# Side-chain edits in a minibinder against an Actinoplanes protein kinase domain-containing protein

Target sequence: MTAVSYAPAPRTVSGRTLADVLREDGPLPVARVRAIGLRLLDALVASHHGNLHPGTVLLHDDGRVALLGPAAGGPAAGDLISLGATLFAASGGRPGPLRPVIEDLLTADNPELAGPARAALAAAGH

Starting binder sequence (80 residues): SESEEEKEKRKKMLRKIIKNLMFSIDYYIKTHKGDKKIKEEAKKEIKELKKEFEKGDESNLKEIIQKLLKIIAKLMREND

Here is the predicted structure of the unmutated complex.
């Protein structure tokens, strides 16, 4: 008798999506929203994504942030708009000192706004 | 001048932006513990926009984006 077996890819996935964290733990403190935003901006600058929302943001237990799923492509300004909405959700609609940068992201029409947005996130709450 | 292929690519991108905005607002609604009236109003507005989104021409999609952005701005103001 011949058995067919599939060896699963050896790897450990550690972390939750931002959507899962929000559902289970509730909104995040401003400092954590800021840190997530900075890491996401770094990822978006390296490679535009096109499918950013809390369900595609993976938060690793060690603090790393990754974007899940296949990138959809498209204009980088669309990623900035999506980032603004993602950070709005992560803050539970109470972004505190992040409000101005979230508003700038939501109205982005130009990918060159990523640099100023990163600087504003880095400076917020200091 | 803009080709039909470029128009379809832009329409796809507008639809993706709308989906991402809607997902983010839905996650906010799921986790929001404050004013119940604000939350229920946002739920009703999103439900109507999802119906309009299914109809899907380009001018309609741009209008939906503007309405979604206004909802987010309103929610941030009202949660202050």
């Amino acid at each position: 008798m011949t058995a067919v077996s599939y060896a699963p890819a050896p790897r450990t996935v550690s972390g939750r999506t931002l959507a899962d964290v929000l559902r289970e733990d509730g909104p995040l403190p401003v400092a954590r929203v800021r840190a997530i935003g900075l890491r996401l901006l770094d990822a978006l600058v390296a490679s535009h994504h096109g499918n950013l929302h809390p369900g595609t943001v993976l938060l690793h237990d060690d603090g790393r942030v990754a974007l899940l799923g296949p990138a959809a492509g498209g204009p980088a300004a669309g990623d900035l708009i999506s980032l603004g909405a993602t950070l709005f959700a992560a803050s539970g609609g109470r972004p505190g000192p992040l409000r101005p940068v979230i508003e700038d992201l939501l109205t982005a029409d130009n990918p060159e706004l990523a640099g100023p947005a990163r600087a504003a996130l880095a400076a917020a709450g200091h | 001048s803009e080709s039909e292929e470029e128009k379809e690519k832009r329409k796809k991108m507008l639809r993706k932006i709308i989906k991402n905005l809607m997902f983010s607002i839905d996650y906010y609604i799921k986790t929001h513990k404050g004013d119940k009236k604000i939350k229920e109003e946002a739920k009703k507005e999103i439900k109507e926009l999802k119906k309009e989104f299914e109809k899907g021409d380009e001018s309609n999609l741009k209008e939906i984006i503007q309405k979604l952005l206004k909802i987010i701005a309103k929610l941030m103001r009202e949660n202050d």

The target was a protein kinase domain-containing protein from Actinoplanes, of which the sequence shown may be a single domain. The binder met it with its first and third helices. Helix 1 ran past target Pro75, Gly78, Ile81 and Ala85 and the stretch from Gly50 to Gly55, and reached Ala19 and Leu22. Helix 3 covered a largely nonpolar patch formed by target Phe88, Pro95, Ile102 and Leu106, with Arg99 at its edge.

All structures and binding outcomes here are predictions from a modelled interface, not measurements. Each design was made from the running best, initially the starting binder, and compared with it.

## 1. K16H + M76W

Binder Lys16, in helix 1, only grazed target Gly50 and Ala72, while Met76, in helix 3, lay against target Phe88, Pro95, Arg99 and Ile102. The design was predicted to bind much more weakly and was set aside.

His16 hydrogen-bonded to target Asn51 and touched His53. Trp76 kept the methionine's partners, adding target Glu103 and a hydrogen bond to the Gly93 backbone. Elsewhere, binder Ile17 gained target Ile81, but binder Asn20 lost target Asn51 and Leu52, and binder Thr31 lost target Leu22. Accommodating the new rings may have disturbed the seating of helix 1.

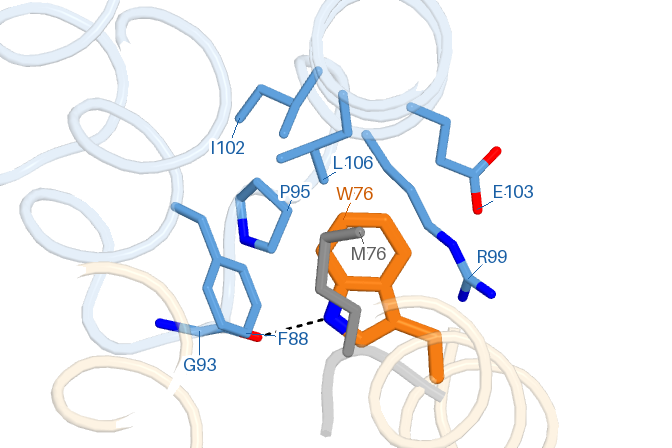
M76W beside target Phe88, Pro95, Arg99 and Ile102, with the old side chain gray, the new one orange and target residues blue. The close-ups each come from a single predicted structure, whose polar contacts are dashed; the text follows the consensus of the predictions, so the two can differ.

## 2. S24D + T31F

In binder helix 1, Ser24 rested on target Ala85, and Thr31 on target Leu22. Computed binding went down sharply, and neither edit was kept.

Asp24 hydrogen-bonded to target His53, and Phe31 lay against target Arg23. The pose shifted, and binder Asn20 traded its hydrogen bond with target Ser82 for one with Asn51. A carboxylate is costly to bury and may have suited the space beside Ala85 poorly, although the bulky phenylalanine could also have contributed.

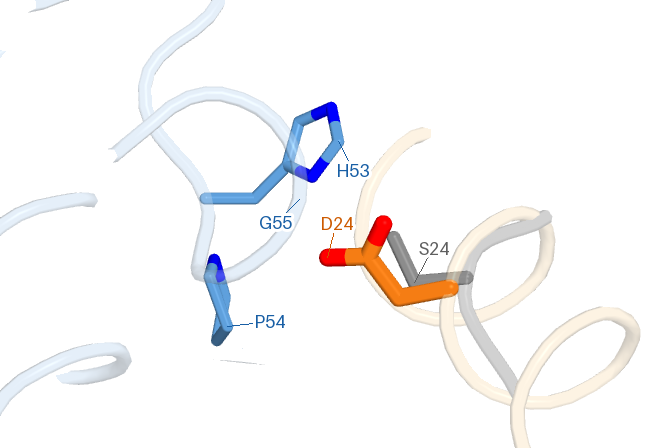
S24D with target His53, Pro54 and Gly55, the old binder superposed on the new pose.

## 3. M13T + M76N

Binder Met13, in helix 1, touched target Pro75, and Met76 occupied the patch around target Phe88. The design came out far behind in the prediction and was dropped.

The binder could not be placed reliably, so its new contacts were unknown. A short, polar asparagine would plausibly cover the nonpolar patch less well than methionine, but its effect was not separated from that of M13T.

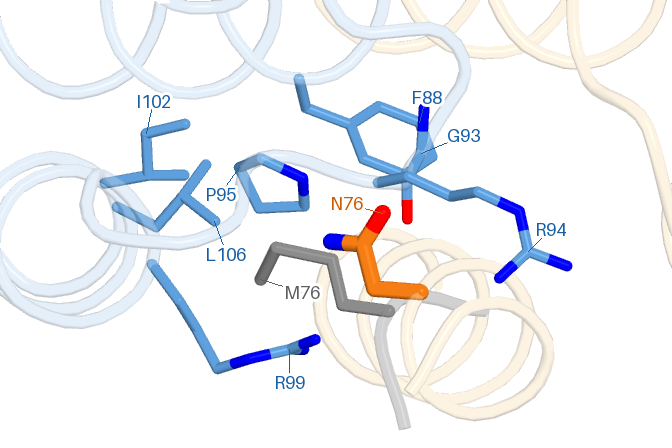
M76N overlaid on the earlier design's pose, near target Phe88, Pro95, Arg99 and Ile102.

## 4. K16Q + K39V

Binder Lys16 lay at the fringe of target Gly50 and Ala72, and Lys39, in helix 2, had no persistent target contact. Computed binding was essentially unchanged, so the starting binder remained the running best.

Gln16 hydrogen-bonded to target Asn51 and leaned on Ala72, while Val39 stayed out of the interface. An exposed hydrogen bond may do little more than replace one to water.

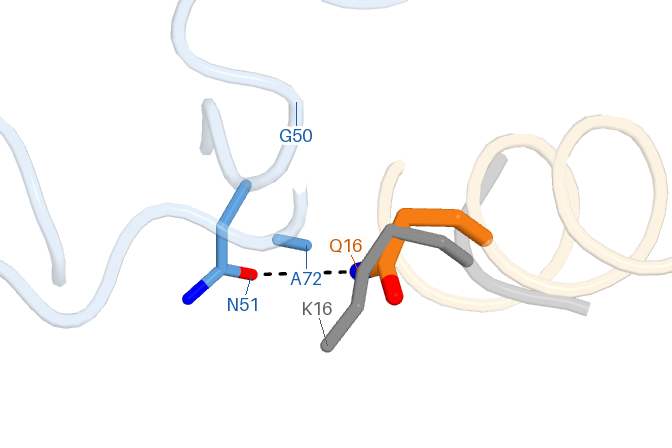
K16Q with target Gly50, Asn51 and Ala72.

## 5. I72V + R77Q

In binder helix 3, Ile72 sat among target Ala85, Phe88 and Leu106, whereas Arg77 only brushed target Arg99. This design was expected to be a much weaker binder and was discarded.

No dependable pose emerged. Valine is one carbon smaller than isoleucine and may have left a gap in the nonpolar interface, though a role for the lost arginine could not be excluded.

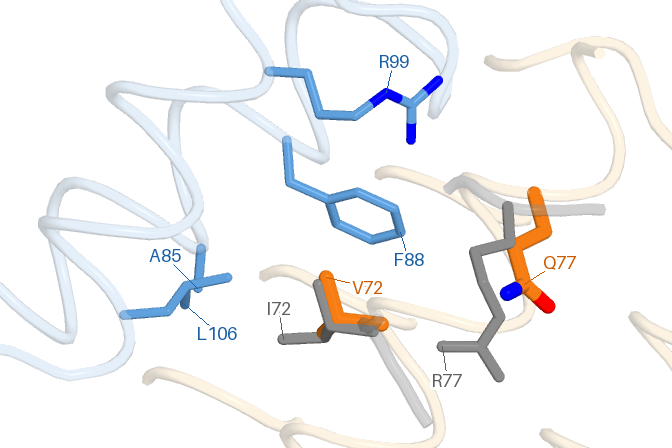
I72V + R77Q overlaid on the earlier design's pose, with target Ala85, Phe88, Arg99 and Leu106.

## 6. I17T + T31I

In binder helix 1, Ile17 contacted target Gly78, and Thr31 contacted target Leu22. The modelled interface improved, and this design became the running best, carrying both edits forward.

Thr17 lay against target Ile81, and Ile31 reached target Pro27 as well as Leu22. Between them, binder Phe23 gained target Pro54 and Gly55, while binder Tyr27 exchanged target Pro54 for Leu22. Isoleucine probably matched the nonpolar leucine and proline better than threonine had, but the gain could not be assigned to either edit alone.

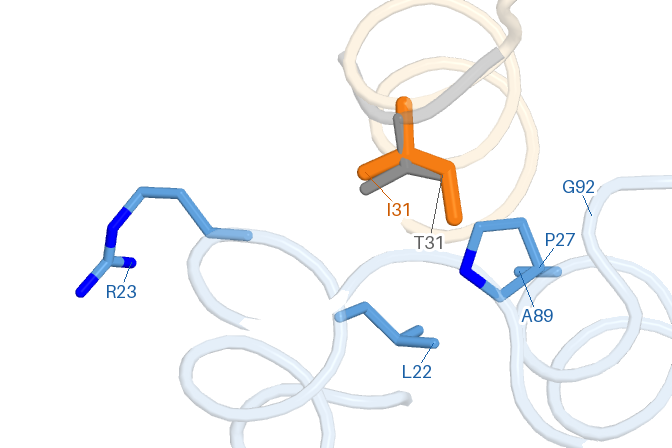
T31I with target Leu22, Arg23 and Pro27.

## 7. S24H + L69M

Binder Ser24 faced target Ala85, and Leu69, in helix 3, met target Leu106. The modelled interface deteriorated greatly, leaving design 6 as the running best.

His24 touched target His53 and Ala85, and Met69 touched target Phe88 and Leu106, but the binder adopted a different pose. The imidazole may not have fitted where serine had, in which case the added contacts came at the expense of the overall fit.

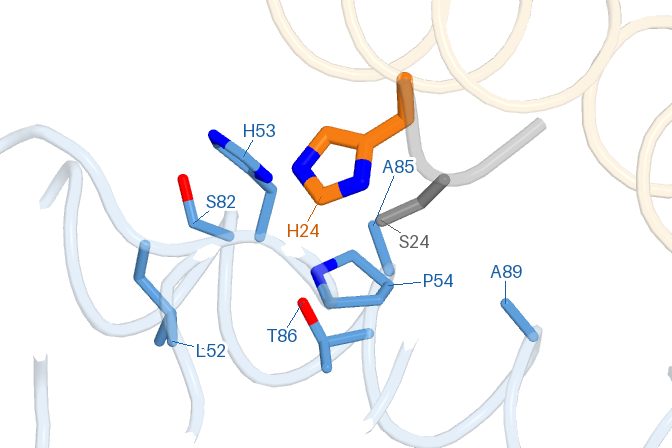
S24H among target His53, Ser82, Ala85 and Thr86.

## 8. M13N + I31V

In the running best, binder Met13 lay over target Gly74 and Pro75, and Ile31 over target Leu22 and Pro27. The design came out about level in the prediction and was not adopted.

Asn13 retained target Pro75, and Val31 contacted target Arg23 instead of its former partners. Binder Tyr27 lost target Leu22, and binder Met76 lost target Ile102. Both edited positions appeared to have some latitude, and the contact with Pro27 seemed dispensable.

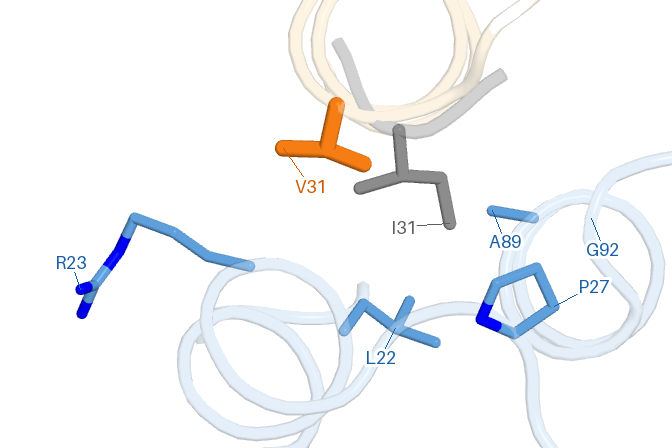
I31V with target Leu22, Arg23 and Pro27.

## 9. S24Y + M76Q

Binder Ser24 adjoined target Ala85, and Met76 covered target Phe88, Pro95 and Ile102. The pair was predicted to bind far more weakly and was not carried forward.

The binder's placement was too uncertain to assign contacts. Tyrosine may have crowded position 24, and glutamine, although similar to methionine in length, would have brought a polar amide to a nonpolar surface. Either could have accounted for the decline.

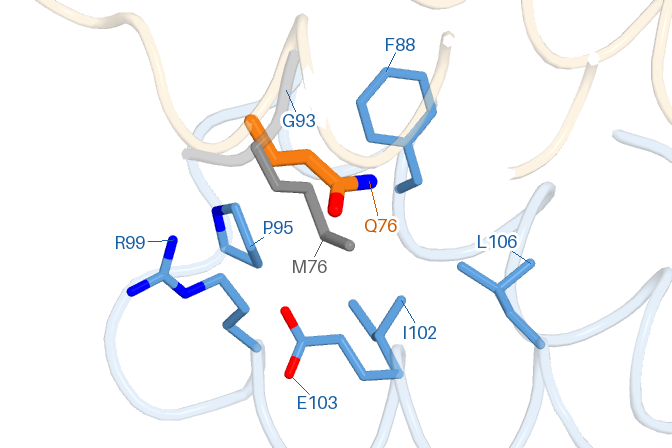
M76Q overlaid on the earlier design's pose, near target Phe88, Pro95 and Ile102.

## 10. K30E + A73K

Binder Lys30, in helix 1, made only glancing contact with target Arg23, and Ala73, in helix 3, had no consistent partner. The design was predicted to bind more tightly and became the running best, adding both edits to those of design 6.

Glu30 settled against target Arg23, and Lys73 skimmed target Glu103 and Thr107. Each edit put an opposite charge near a charged target residue, so better electrostatic matching was a likely reason, although neither formed a modelled salt bridge or was tested alone. Binder Met76 also gained target Glu103, and binder Asn79 recovered a backbone hydrogen bond to target Arg94. The contact changes seen at binder Phe23 and Tyr27 in design 6 were reversed.

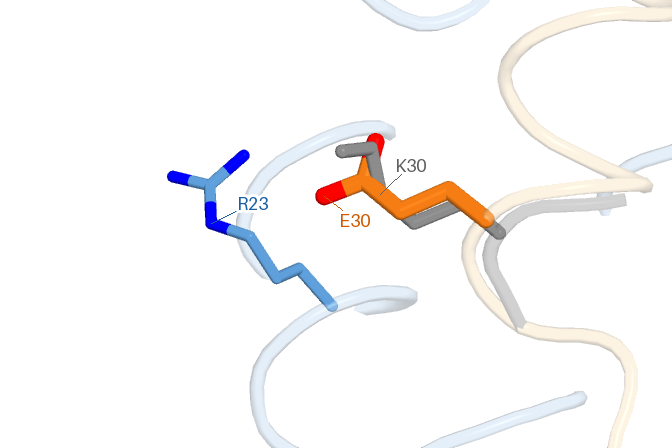
K30E beside target Arg23.

## 11. M13L + L21I

Binder Met13 now had no stable target contact, while Leu21, also in helix 1, rested on target Ile81. Computed binding held about steady, and design 10 remained the running best.

Leu13 grazed target Pro75, and Ile21 touched target Ala85 as well as Ile81. Binder Lys16 and Tyr27 gained target Asn51 and Arg23, respectively, while binder Asn20 lost its packing against target Ser82. These conservative edits seemed to redistribute contacts without a net benefit.

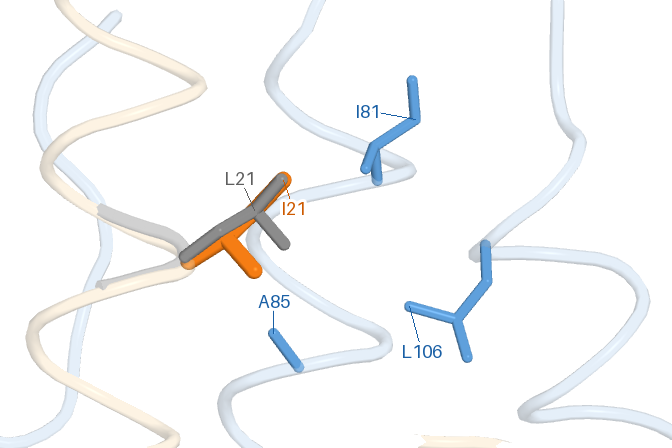
L21I with target Ile81, Ala85 and Leu106.

## 12. E30Q + D80E

Binder Glu30 lay against target Arg23, and the C-terminal Asp80 formed a salt bridge with target Arg99. The design was expected to bind about as well as the running best and was not retained.

Gln30 kept the contact, and Glu80 kept the salt bridge. The tolerance of neutral glutamine suggested that position 30 did not need a negative charge. Any benefit of K30E may have come from removing a positive charge near the arginine.

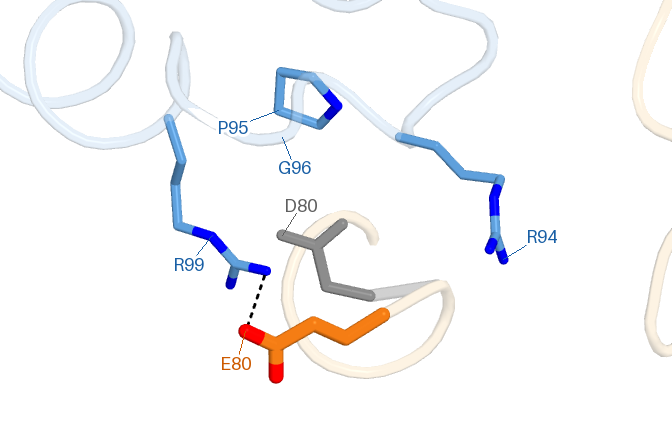
D80E with target Arg94, Pro95, Gly96 and Arg99.

## 13. H32L + N79E

Binder His32, in the loop after helix 1, made no lasting target contact. Asn79, at the end of helix 3, touched target Gly93 and Arg94 and made a backbone hydrogen bond to the latter. Computed binding fell steeply, and both edits were dropped.

Leu32 remained without a partner. Glu79 still touched target Arg94, but now hydrogen-bonded to the Gly96 backbone and formed a salt bridge with Arg99, while binder Met76 lost target Glu103. These contacts did not readily explain so large a decline, though Glu79 may have competed with binder Asp80 for the same arginine.

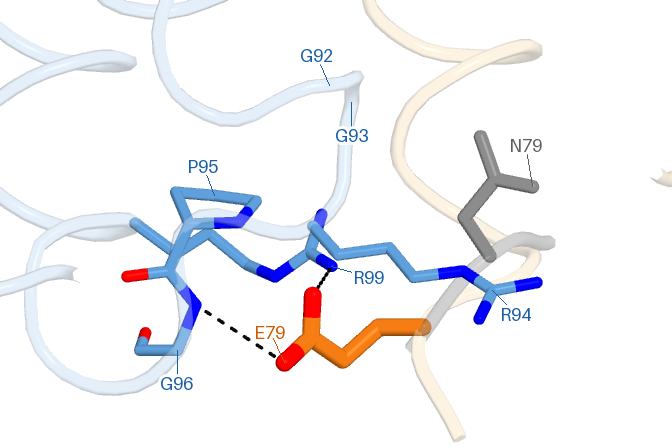
N79E with target Gly93, Arg94, Gly96 and Arg99.

## 14. E2D + D80E

Binder Glu2, near the N terminus, had no regular target partner, and Asp80 was paired with target Arg99. The prediction showed no appreciable change, and the running best stood.

Asp2 likewise stayed out of the interface, and Glu80 this time only brushed Arg99. Together with design 12, this suggested that the terminal salt bridge was mobile and contributed little.

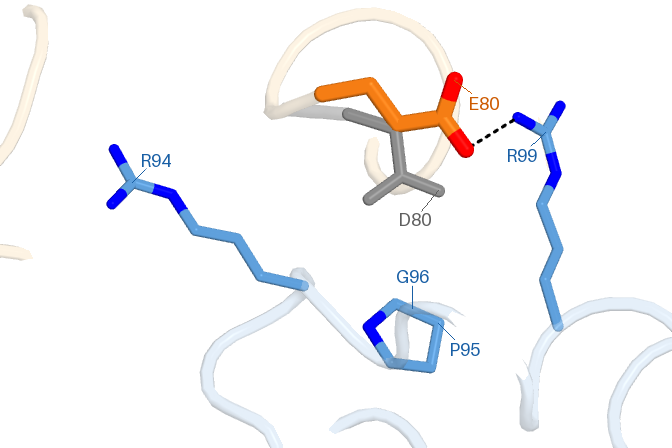
D80E near target Arg99 and the segment from Arg94 to Gly96.

## 15. M76F + D80F

Binder Met76 contacted target Phe88, Pro95, Arg99, Ile102 and Glu103, and Asp80 held its salt bridge to target Arg99. The design fell far behind in the prediction and was set aside.

Phe76 retained only target Phe88, and Phe80 scarcely reached Arg99. Binder Ile31, Ile72 and Asn79 lost packing against target Pro27, Ala85 and Arg94, respectively. A rigid ring probably could not follow the surface as flexible methionine had, although replacing the terminal aspartate may have added to the loss.

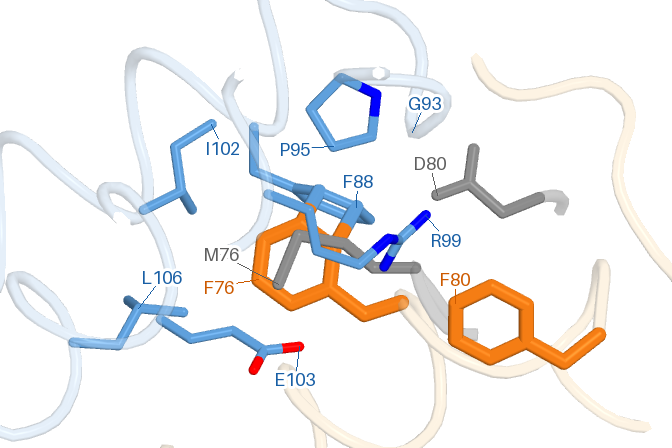
M76F + D80F with target Phe88, Pro95, Arg99, Ile102 and Glu103.

## 16. K16L + L75I

Binder Lys16 had no sustained target contact in the running best, and Leu75, in helix 3, leaned on target Phe88. Computed binding stayed much the same, and the edits were not kept.

Leu16 lightly touched target Gly50 and Ala72, and Ile75 maintained the Phe88 contact. Binder Asn79 exchanged its hydrogen bond to target Arg94 for one to the Gly93 backbone. Either aliphatic isomer appeared adequate at position 75.

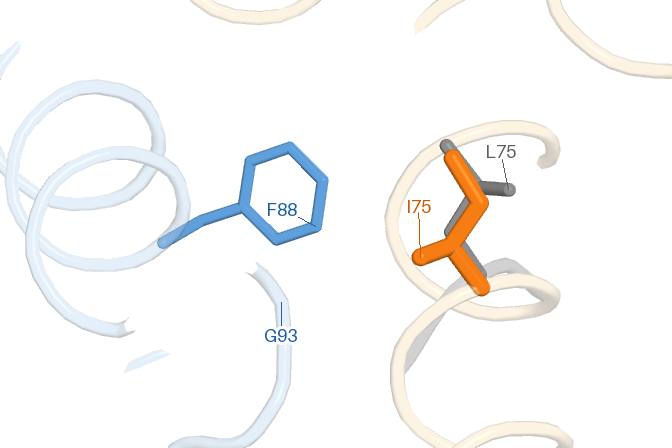
L75I with target Phe88 and Gly93.

## The resulting binder

The best design overall was design 10, which carried I17T + K30E + T31I + A73K. It was predicted to bind more tightly than the starting binder, and its interface was modelled with confidence.

Final binder sequence: SESEEEKEKRKKMLRKTIKNLMFSIDYYIEIHKGDKKIKEEAKKEIKELKKEFEKGDESNLKEIIQKLLKIIKKLMREND

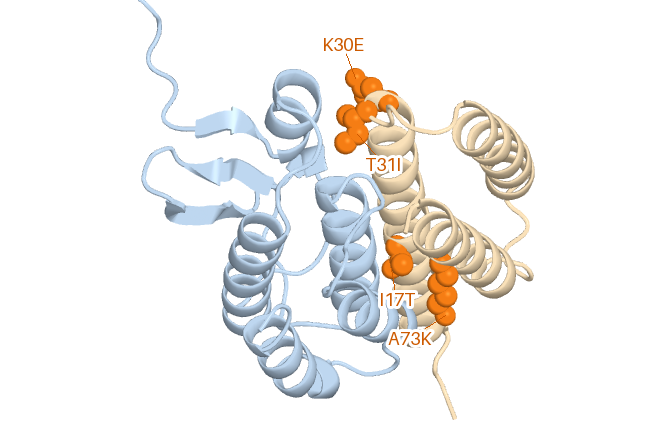
The whole final complex, with the target pale blue, the binder pale orange and side chains that differ from the start as orange spheres.

## What the predictions favored at this site

Because edits came in pairs, preferences at single positions were inferences. On binder helix 3, the predictions favored nonpolar, non-aromatic side chains over target Phe88 and its neighbors: Leu69, Ile72, leucine or isoleucine at 75, and flexible Met76. Binder Asn79 held the adjoining target loop at Gly93 and Arg94.

On helix 1, they favored a small Ser24 against target Ala85, leucine or isoleucine at 21 against target Ile81, and Thr17 together with isoleucine or valine at 31. Binder Asn20, hydrogen-bonded to target Gly50 and Ser82, and the aromatic Phe23, Tyr27 and Tyr28 also carried the interface, but were never edited. At the rim, the preferred combination was glutamate or glutamine at 30 near target Arg23, with Lys73 near target Glu103.

The predictions argued against larger side chains at binder position 24 and against aromatic or amide side chains at 76. With only one design each as evidence, they also disfavored I72V + R77Q and H32L + N79E. Binder positions 2, 13, 16 and 39 each tolerated some change, as did position 80 when it stayed acidic. An added hydrogen bond or salt bridge did not by itself signal tighter predicted binding.